# Fitting a nanobody to the strands and loops of a transposase

A surface that mixes charged and nonpolar side chains poses a chemical problem: a binder has to cover the greasy patches without stripping water from polar groups and leaving them unpaired. This site on a transposase from Lactobacillaceae is such a surface, built from strands, loops and a stretch of helix. The binder is a nanobody. All structures and effects on binding described here are computed rather than measured, and they may be mistaken.

Target sequence: MKYDDKLIEEIKKRFTKKKNTLYWVRIAYQRYSKQLNVFFEYAKIGTATHSEQIGRYVESEKERMPELAKRVKTETNVSVELDDFE

Starting nanobody: QVQLVETGGGLVQPGGSLRLSCTASGFKLGYYTMNWVRQAPGKGLEWLSGILGFGDDAYYADSVKGRFTISRDNAKNTLYLQMNSLQPDDTAVYFCAKERLGGGPSRPISALGIWGQGTQVTVSS

This is the structural model for those sequences.
């Protein structure tokens, strides 16, 4: 899907693999706005998380997000967390 | 009904090993960051390790790095903690916990929402 490819490009641009830094993507279901917000996040252990929104999907795409998460890991090597999905 | 159940604790000699299991029901364990936490007698909660959702990236407190390994089997909906080189200071009740919010090393205890009942590990000669 065209938006999925763009999201993967945005993740690759940001994944710099700095030392002592954990990186992940969070896909958060926002029930009130009926949106799936995608954040690129990172933190050094013991410090505050840095977060940048890199994408948005509509609620109707929620059930396919596990497949997208697997694709993201395969193509970028960045782990994905689903937030508030259940 | 959301539930976490820890098993695998017991008595072990110094230098020994144990593997703890945590079986989840009511949610897909692989979607979320999962954690191990312990509480030694008379002490507060200590975060030990977390494992991120898809991709299985793991991270550890300095006190257990190199000795403990977090892992999971999503088909069995089960989280594991392999503990090697155990010492008396590792004696504690061990809990698995699901994060209430998104993952990250900056919020391990305060971000935990759902907990198991715990399993006792005793390291004694």
């Amino acid at each position: 899907m065209k938006y999925d490819d763009k999201l993967i490009e945005e993740i690759k641009k940001r994944f710099t693999k700095k030392k002592n830094t954990l990186y992940w993507v969070r896909i958060a279901y926002q029930r009130y706005s009926k949106q799936l917000n995608v954040f690129f996040e990172y933190a050094k252990i013991g410090t505050a998380t840095h977060s940048e929104q890199i994408g948005r999907y509509v609620e109707s795409e929620k059930e396919r997000m596990p497949e997208l998460a697997k694709r993201v890991k395969t193509e970028t090597n960045v782990s994905v967390e689903l937030d508030d999905f259940e | 009904q959301v539930q976490l159940v820890e098993t695998g604790g017991g008595l072990v000699q110094p230098g020994g090993s144990l593997r703890l299991s945590c079986t989840a029901s009511g949610f897909k364990l692989g979607y979320y960051t999962m954690n191990w936490v312990r509480q030694a007698p008379g002490k507060g909660l200590e975060w030990l390790s977390g494992i991120l959702g898809f991709g299985d990236d793991a991270y550890y407190a300095d006190s257990v790095k190199g000795r403990f390994t977090i892992s999971r089997d999503n088909a069995k909906n089960t989280l594991y903690l392999q503990m090697n080189s155990l010492q008396p200071d590792d004696t504690a009740v061990y809990f698995c916990a699901k994060e209430r919010l998104g993952g990250g090393p900056s919020r391990p205890i305060s971000a935990l929402g759902i907990w198991g009942q715990g399993t006792q590990v005793t390291v004694s000669s």

Residues are numbered sequentially along each chain, without an antibody numbering scheme. Each candidate is made from the baseline, the best design so far, and compared with it.

## The binding loops over the target's strands

The first candidate carries G104V in CDR3 and is inferior to the starting design by the score. The binder's G104 only grazes target W24 and T49. The valine variant has no dependable modelled pose, so its contacts are unknown, but a branched, nonpolar side chain may be a poor fit here.

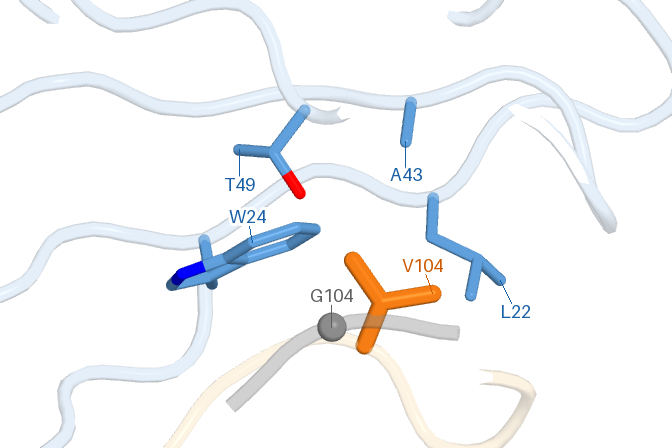
G104V beside target L22, W24, A43 and T49, with the old residue in gray, the new side chain in orange and target residues in blue. Throughout, dashed lines are the polar contacts of just the one model drawn; the text follows the consensus of the predictions, so the two can differ.

T33Y, in CDR1, also scores as inferior. The threonine donates a hydrogen bond to target E81, and with tyrosine the complex cannot be placed reliably. Both residues have a hydroxyl, but tyrosine holds it at the far end of a ring, probably beyond the spot where the carboxylate can accept it.

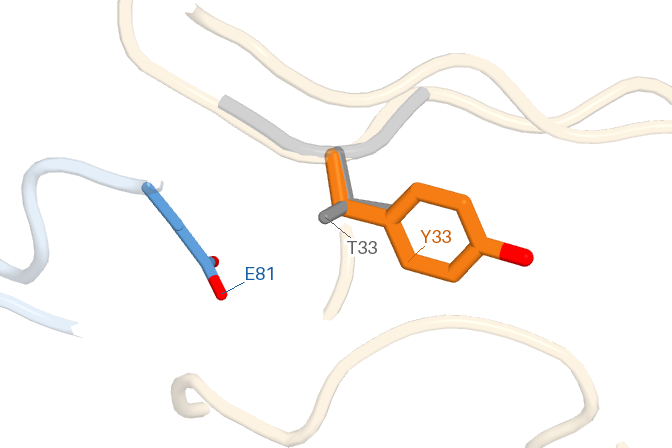
T33Y shown with target E81.

In CDR2, G53Q gives a candidate that is inferior by the score. The glycine sits in faint contact with target V80, while the glutamine variant's position is uncertain. A glycine with little contact can still matter, perhaps here by letting the loop approach the target strand closely.

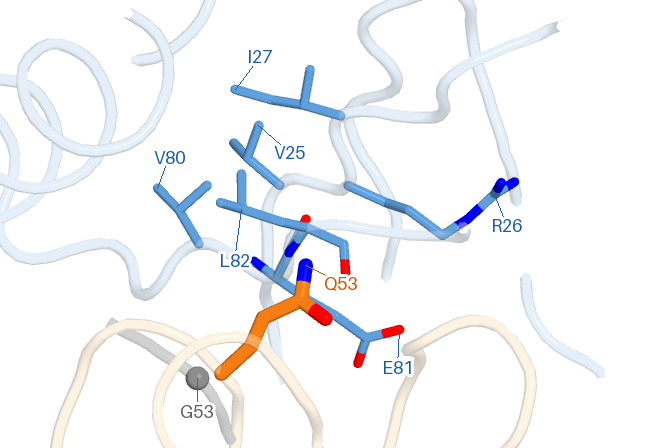
G53Q overlaid on the baseline pose, near target R26, V80, E81 and L82.

The score rates T33N inferior to the baseline. Asparagine could in principle replace the threonine's hydrogen bond to target E81, but no trustworthy pose shows it doing so. Together with the tyrosine result, this suggests that reach and shape matter as well as polarity.

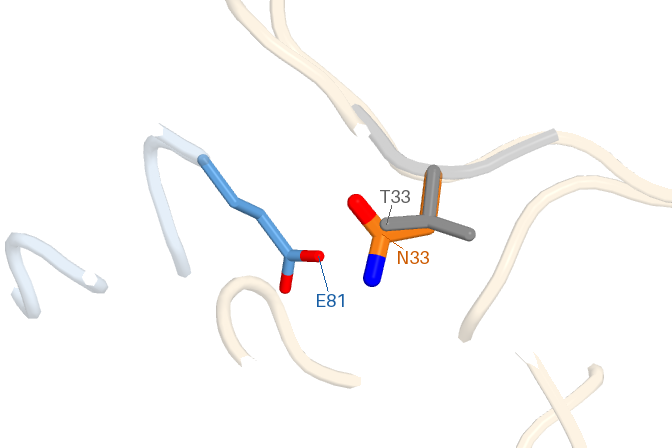
T33N overlaid on the baseline pose, beside target E81.

With F54A in CDR2, the candidate is inferior by the score. The phenylalanine nestles between P66, A69 and K70 of the target's helix and V80 and L82 of its strand, while its backbone hydrogen bonds to target S79 and V80. The alanine variant finds no clear placement. A methyl group would presumably leave most of that nonpolar surface uncovered.

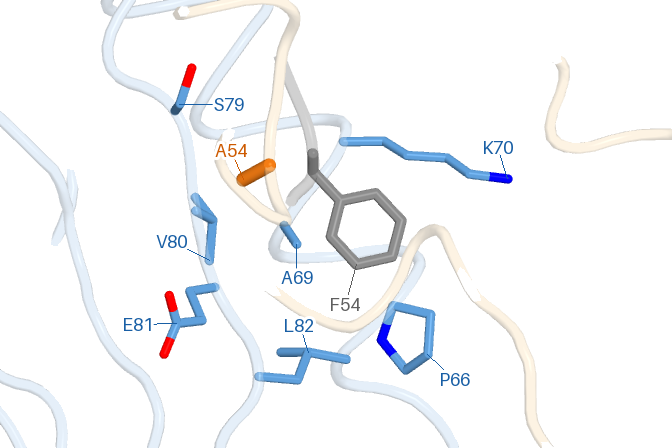
F54A overlaid on the baseline pose, among target P66, A69, K70, V80 and L82.

P105N, in CDR3, scores as inferior, so the starting design remains the baseline. The proline rests against target I45, and the asparagine's contacts cannot be established. Proline offers a nonpolar ring and restrains the backbone, and losing either property could account for the result.

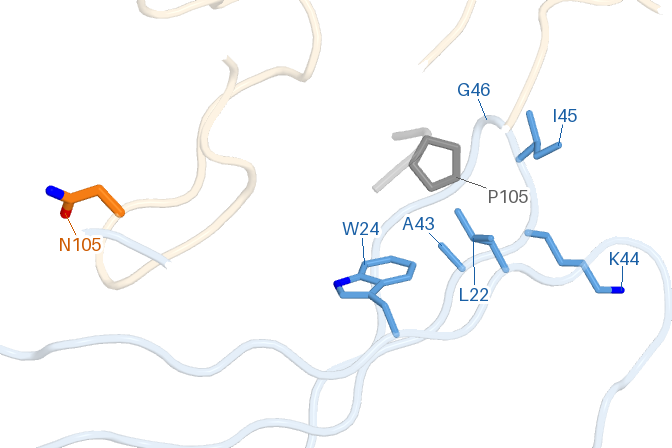
P105N overlaid on the baseline pose, near target L22, W24 and I45.

## Around target E86 and K73

K28T, in CDR1, is superior by the score and becomes the baseline. The lysine forms a salt bridge with target E86 and also reaches it through a backbone hydrogen bond. Threonine keeps the backbone bond and replaces the salt bridge with a side-chain hydrogen bond. Elsewhere, the binder's G53 gains a backbone-to-backbone hydrogen bond with target V80. A short side chain gives up less freedom than lysine when held in place, which may explain why a neutral partner suits this charge.

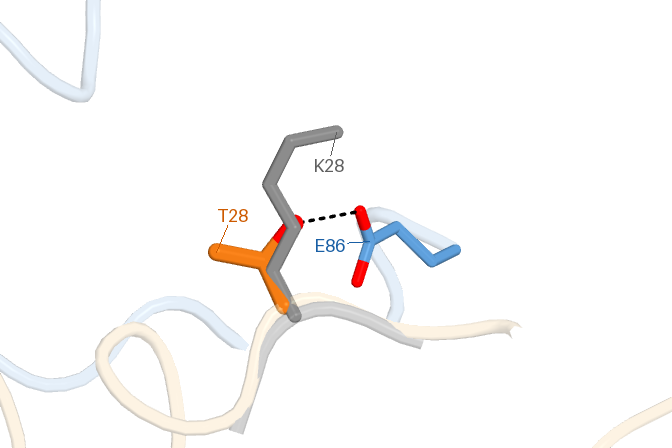
K28T shown with target E86.

Against this new baseline, D57S in CDR2 is far inferior by the score. The aspartate makes both a salt bridge with target K73 and a hydrogen bond to target S79. The serine variant has no convincing pose, and its neutral hydroxyl cannot supply the charge pairing, a likely reason for the loss.

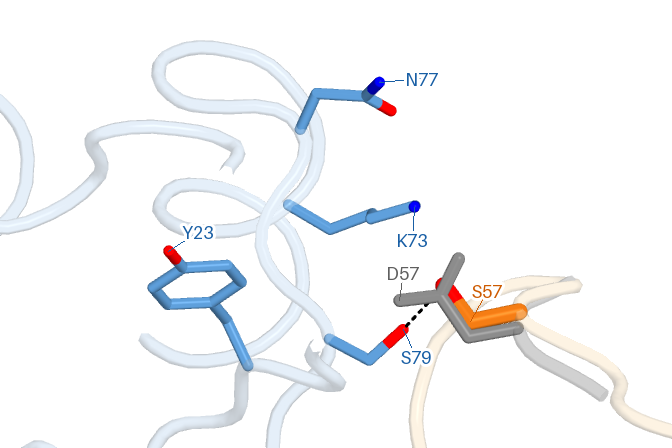
D57S beside target Y23, K73, N77 and S79.

D57T likewise scores as far inferior. Threonine adds a methyl group to serine's framework but still offers target K73 no countercharge, and the complex again remains unresolved. The two results point to the carboxylate, with its two interactions, as the useful feature.

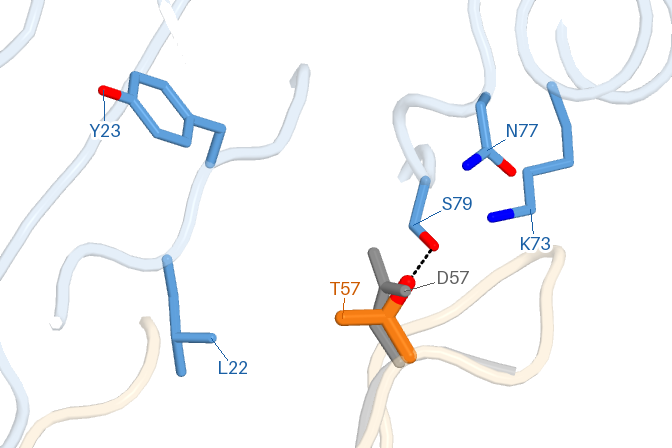
D57T with target K73, N77 and S79 and the strand residues L22 and Y23.

The candidate with T28Y is inferior by a wide margin in the score. The threonine holds target E86 through both backbone and side chain, whereas tyrosine yields no reliable arrangement. Lysine is accommodated here in the starting design, so the rigid bulk of the ring is a likelier difficulty than length alone.

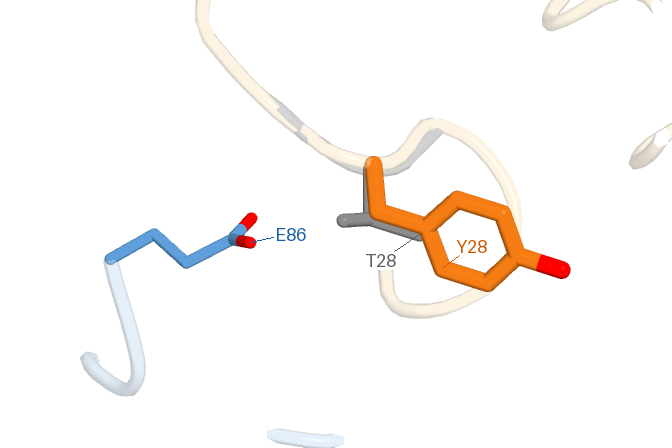
T28Y overlaid on the baseline pose, beside target E86.

Next door, F27N proves far inferior by the score. The phenylalanine only brushes target E86 and the asparagine variant cannot be positioned with confidence, so the contacts do not explain the drop. An aromatic residue here often supports the fold of CDR1, and that may be its role in this nanobody.

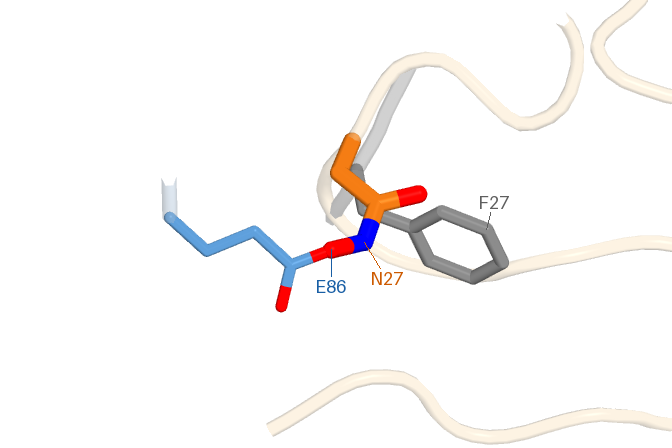
F27N shown with target E86.

## The aromatic residues and their neighbors

One candidate combines Y31I, G53F, F54L and Y59Q, and the score finds it far inferior. In the baseline, the binder's Y31 lies against target P66, L82 and E86 and pairs its backbone with that of L82. The binder's G53 and F54 both make backbone hydrogen bonds to target V80, the F54 ring sits between helix and strand, and the binder's Y59 covers target L22. No dependable pose emerges once three rings are removed and another is put in place of glycine. Lost packing and crowding are both plausible, but no single mutation can be blamed.

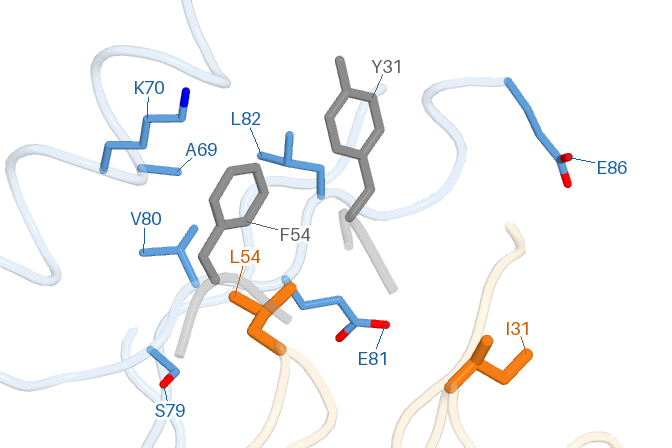
F54L and Y31I near target A69, K70, V80, L82 and E86.

Y32K, F54Y, G103S and P105L together are also far inferior by the score. The binder's Y32 leans on target L82 and E86 and hydrogen bonds to both the side chain and backbone of E86. Its F54 fills the gap beside the helix, its G103 backbone bonds to target E81, and its P105 now rests on target L22 and W24. The variant's binding mode is uncertain. An added hydroxyl in a largely nonpolar space or a reshaped CDR3 could contribute, but the four effects cannot be separated.

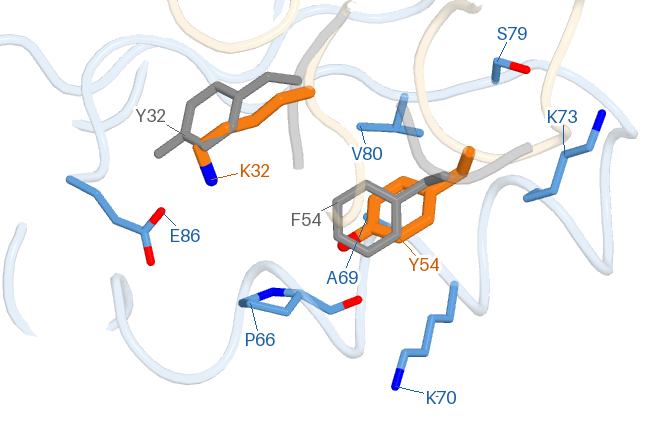
F54Y and Y32K overlaid on the baseline pose, near target P66, A69, K70, V80 and E86.

Y32H alone is superior by the score and joins K28T in the baseline. The histidine makes only light contact with target L82 and E86, giving up the tyrosine's packing and both of its hydrogen bonds. The contacts do not account for the gain. In general, an interface hydrogen bond replaces bonds to water, so its net value can be smaller than a structure suggests.

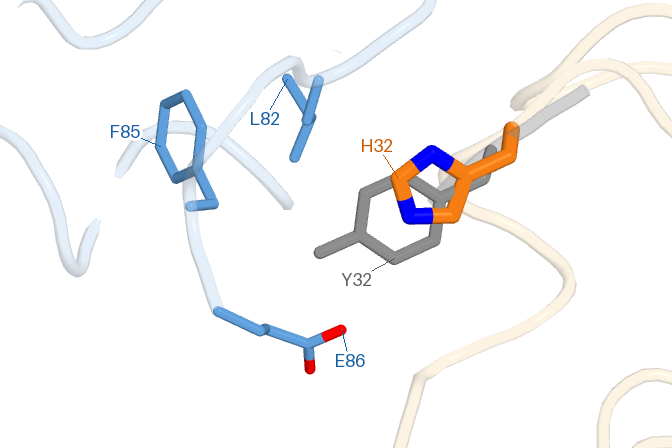
Y32H beside target L82, F85 and E86.

G53D leaves the design far inferior by the score. The glycine pairs its backbone with target V80, and the aspartate variant settles into no clear pose. A side chain may crowd this pairing, and a negative charge near target E81 could add repulsion.

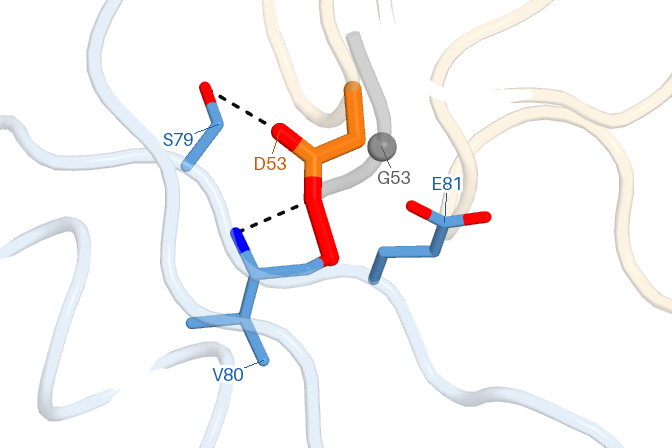
G53D beside target S79, V80 and E81.

## CDR3 and the CDR2 backbone

Four CDR3 mutations, L101S, G104S, R107A and I109L, make a candidate that is far superior by the score, and all are carried forward. The binder's L101 has no persistent target contact, whereas S101 hydrogen bonds to target D84. Its G104 skims target W24 and E81, whereas S104 hydrogen bonds to target T49. R107A gives up a contact with target G46, and binder position 109 makes no steady contact with either side chain.

The effects spread to unmutated residues. The binder's E99 gains a salt bridge with target R26, and the backbones of its G103 and G53 gain hydrogen bonds to target R26 and S79, respectively. Its P105 loses contact with target L22. The loop appears to settle into a better polar match, although no one mutation can take the credit. At binder position 104, a small hydroxyl offers a hydrogen bond that the earlier valine side chain cannot.

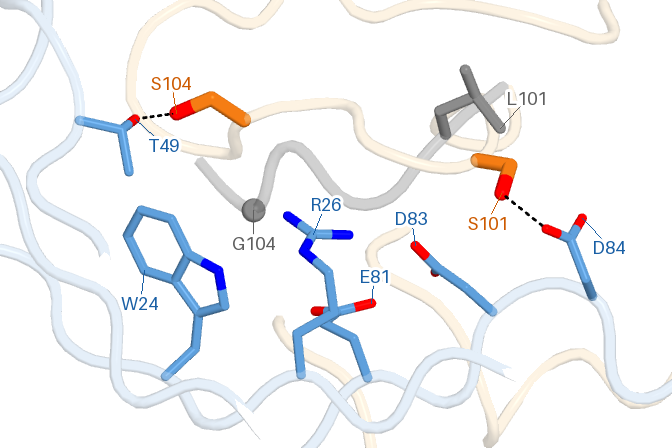
G104S and L101S among target W24, R26, T49, E81, D83 and D84.

S106A scores as superior and enters the baseline. Both serine and alanine sit against target A43 and share a backbone hydrogen bond with target G46, but the serine's bond to the backbone of target T47 is lost. That bond may not repay the cost of taking the hydroxyl out of water, and a plain methyl group is a reasonable match for the target's alanine.

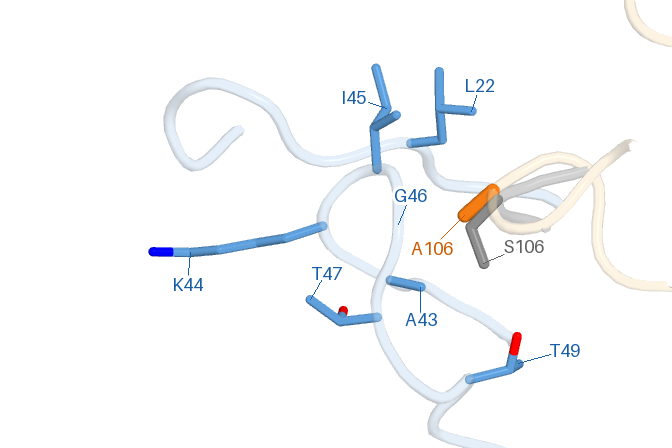
S106A beside target A43, G46 and T47.

Back in CDR2, G53S is far inferior by the score. Serine keeps the glycine's backbone hydrogen bond to target S79, and its hydroxyl bonds to target E81 and the backbone of V80. However, the backbone-to-backbone bond with target V80 disappears. The binder's Y31 also loses its backbone pairing with target L82 and its contact with E86, and the binder's D57 loses its hydrogen bond to target S79. Even a small side chain seems to push the binder out of alignment with the strand, which fits the glutamine and aspartate results.

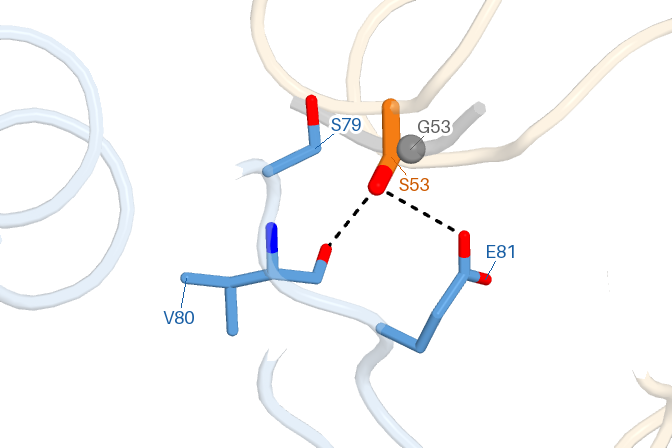
G53S beside target S79, V80 and E81.

P105N, now made in the altered CDR3, is far inferior by the score. In this baseline the proline lies against target W24, and asparagine again gives no reliable pose. Proline is favored with different neighbors in the two backgrounds, suggesting that its stiffness may matter alongside its packing.

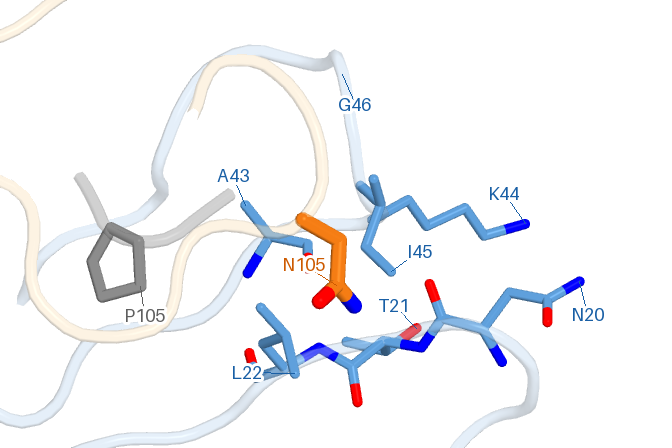
P105N overlaid on the baseline pose, near target L22, A43, I45 and G46.

## The interface as a whole

The best design in the series carries K28T, Y32H, L101S, G104S, S106A, R107A and I109L. It is far superior to the start by the score, and its interface is predicted with confidence.

Final nanobody: QVQLVETGGGLVQPGGSLRLSCTASGFTLGYHTMNWVRQAPGKGLEWLSGILGFGDDAYYADSVKGRFTISRDNAKNTLYLQMNSLQPDDTAVYFCAKERSGGSPAAPLSALGIWGQGTQVTVSS

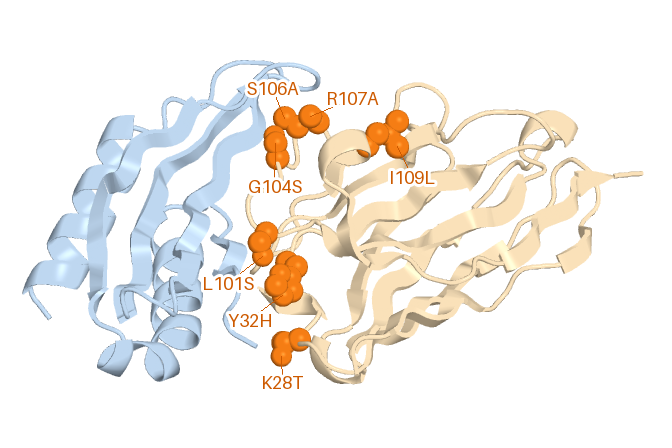
The final complex, with the target in pale blue, the binder in pale orange and the side chains that differ from the start as orange spheres.

The predictions favor a binder that lays its backbone along the target from S79 to L82, using its own Y31 and G53. Around that pairing, they favor phenylalanine at binder position 54 between the target's helix and strand, aspartate at 57 for target K73 and S79, and threonines at 28 and 33 for target E86 and E81. Histidine is preferred to tyrosine at binder position 32. The binder's Y31 and Y59 add aromatic packing, though neither is tested alone.

In CDR3, the favored pattern is compact: serines at 101 and 104 for target D84 and T49, proline at 105 against target W24, and alanine at 106 against target A43. The binder's E99 pairs with target R26, despite lying near the like charge of target E81. The evidence for the serines comes only as a group with A107 and L109.

The predictions argue against adding a side chain at binder position 53, removing the charge at 57, stripping the rings from 27, 54 or 105, and placing tyrosine at 28, tyrosine or asparagine at 33, or valine at 104. They favor new side-chain hydrogen bonds where the backbone pairing with the target stays intact.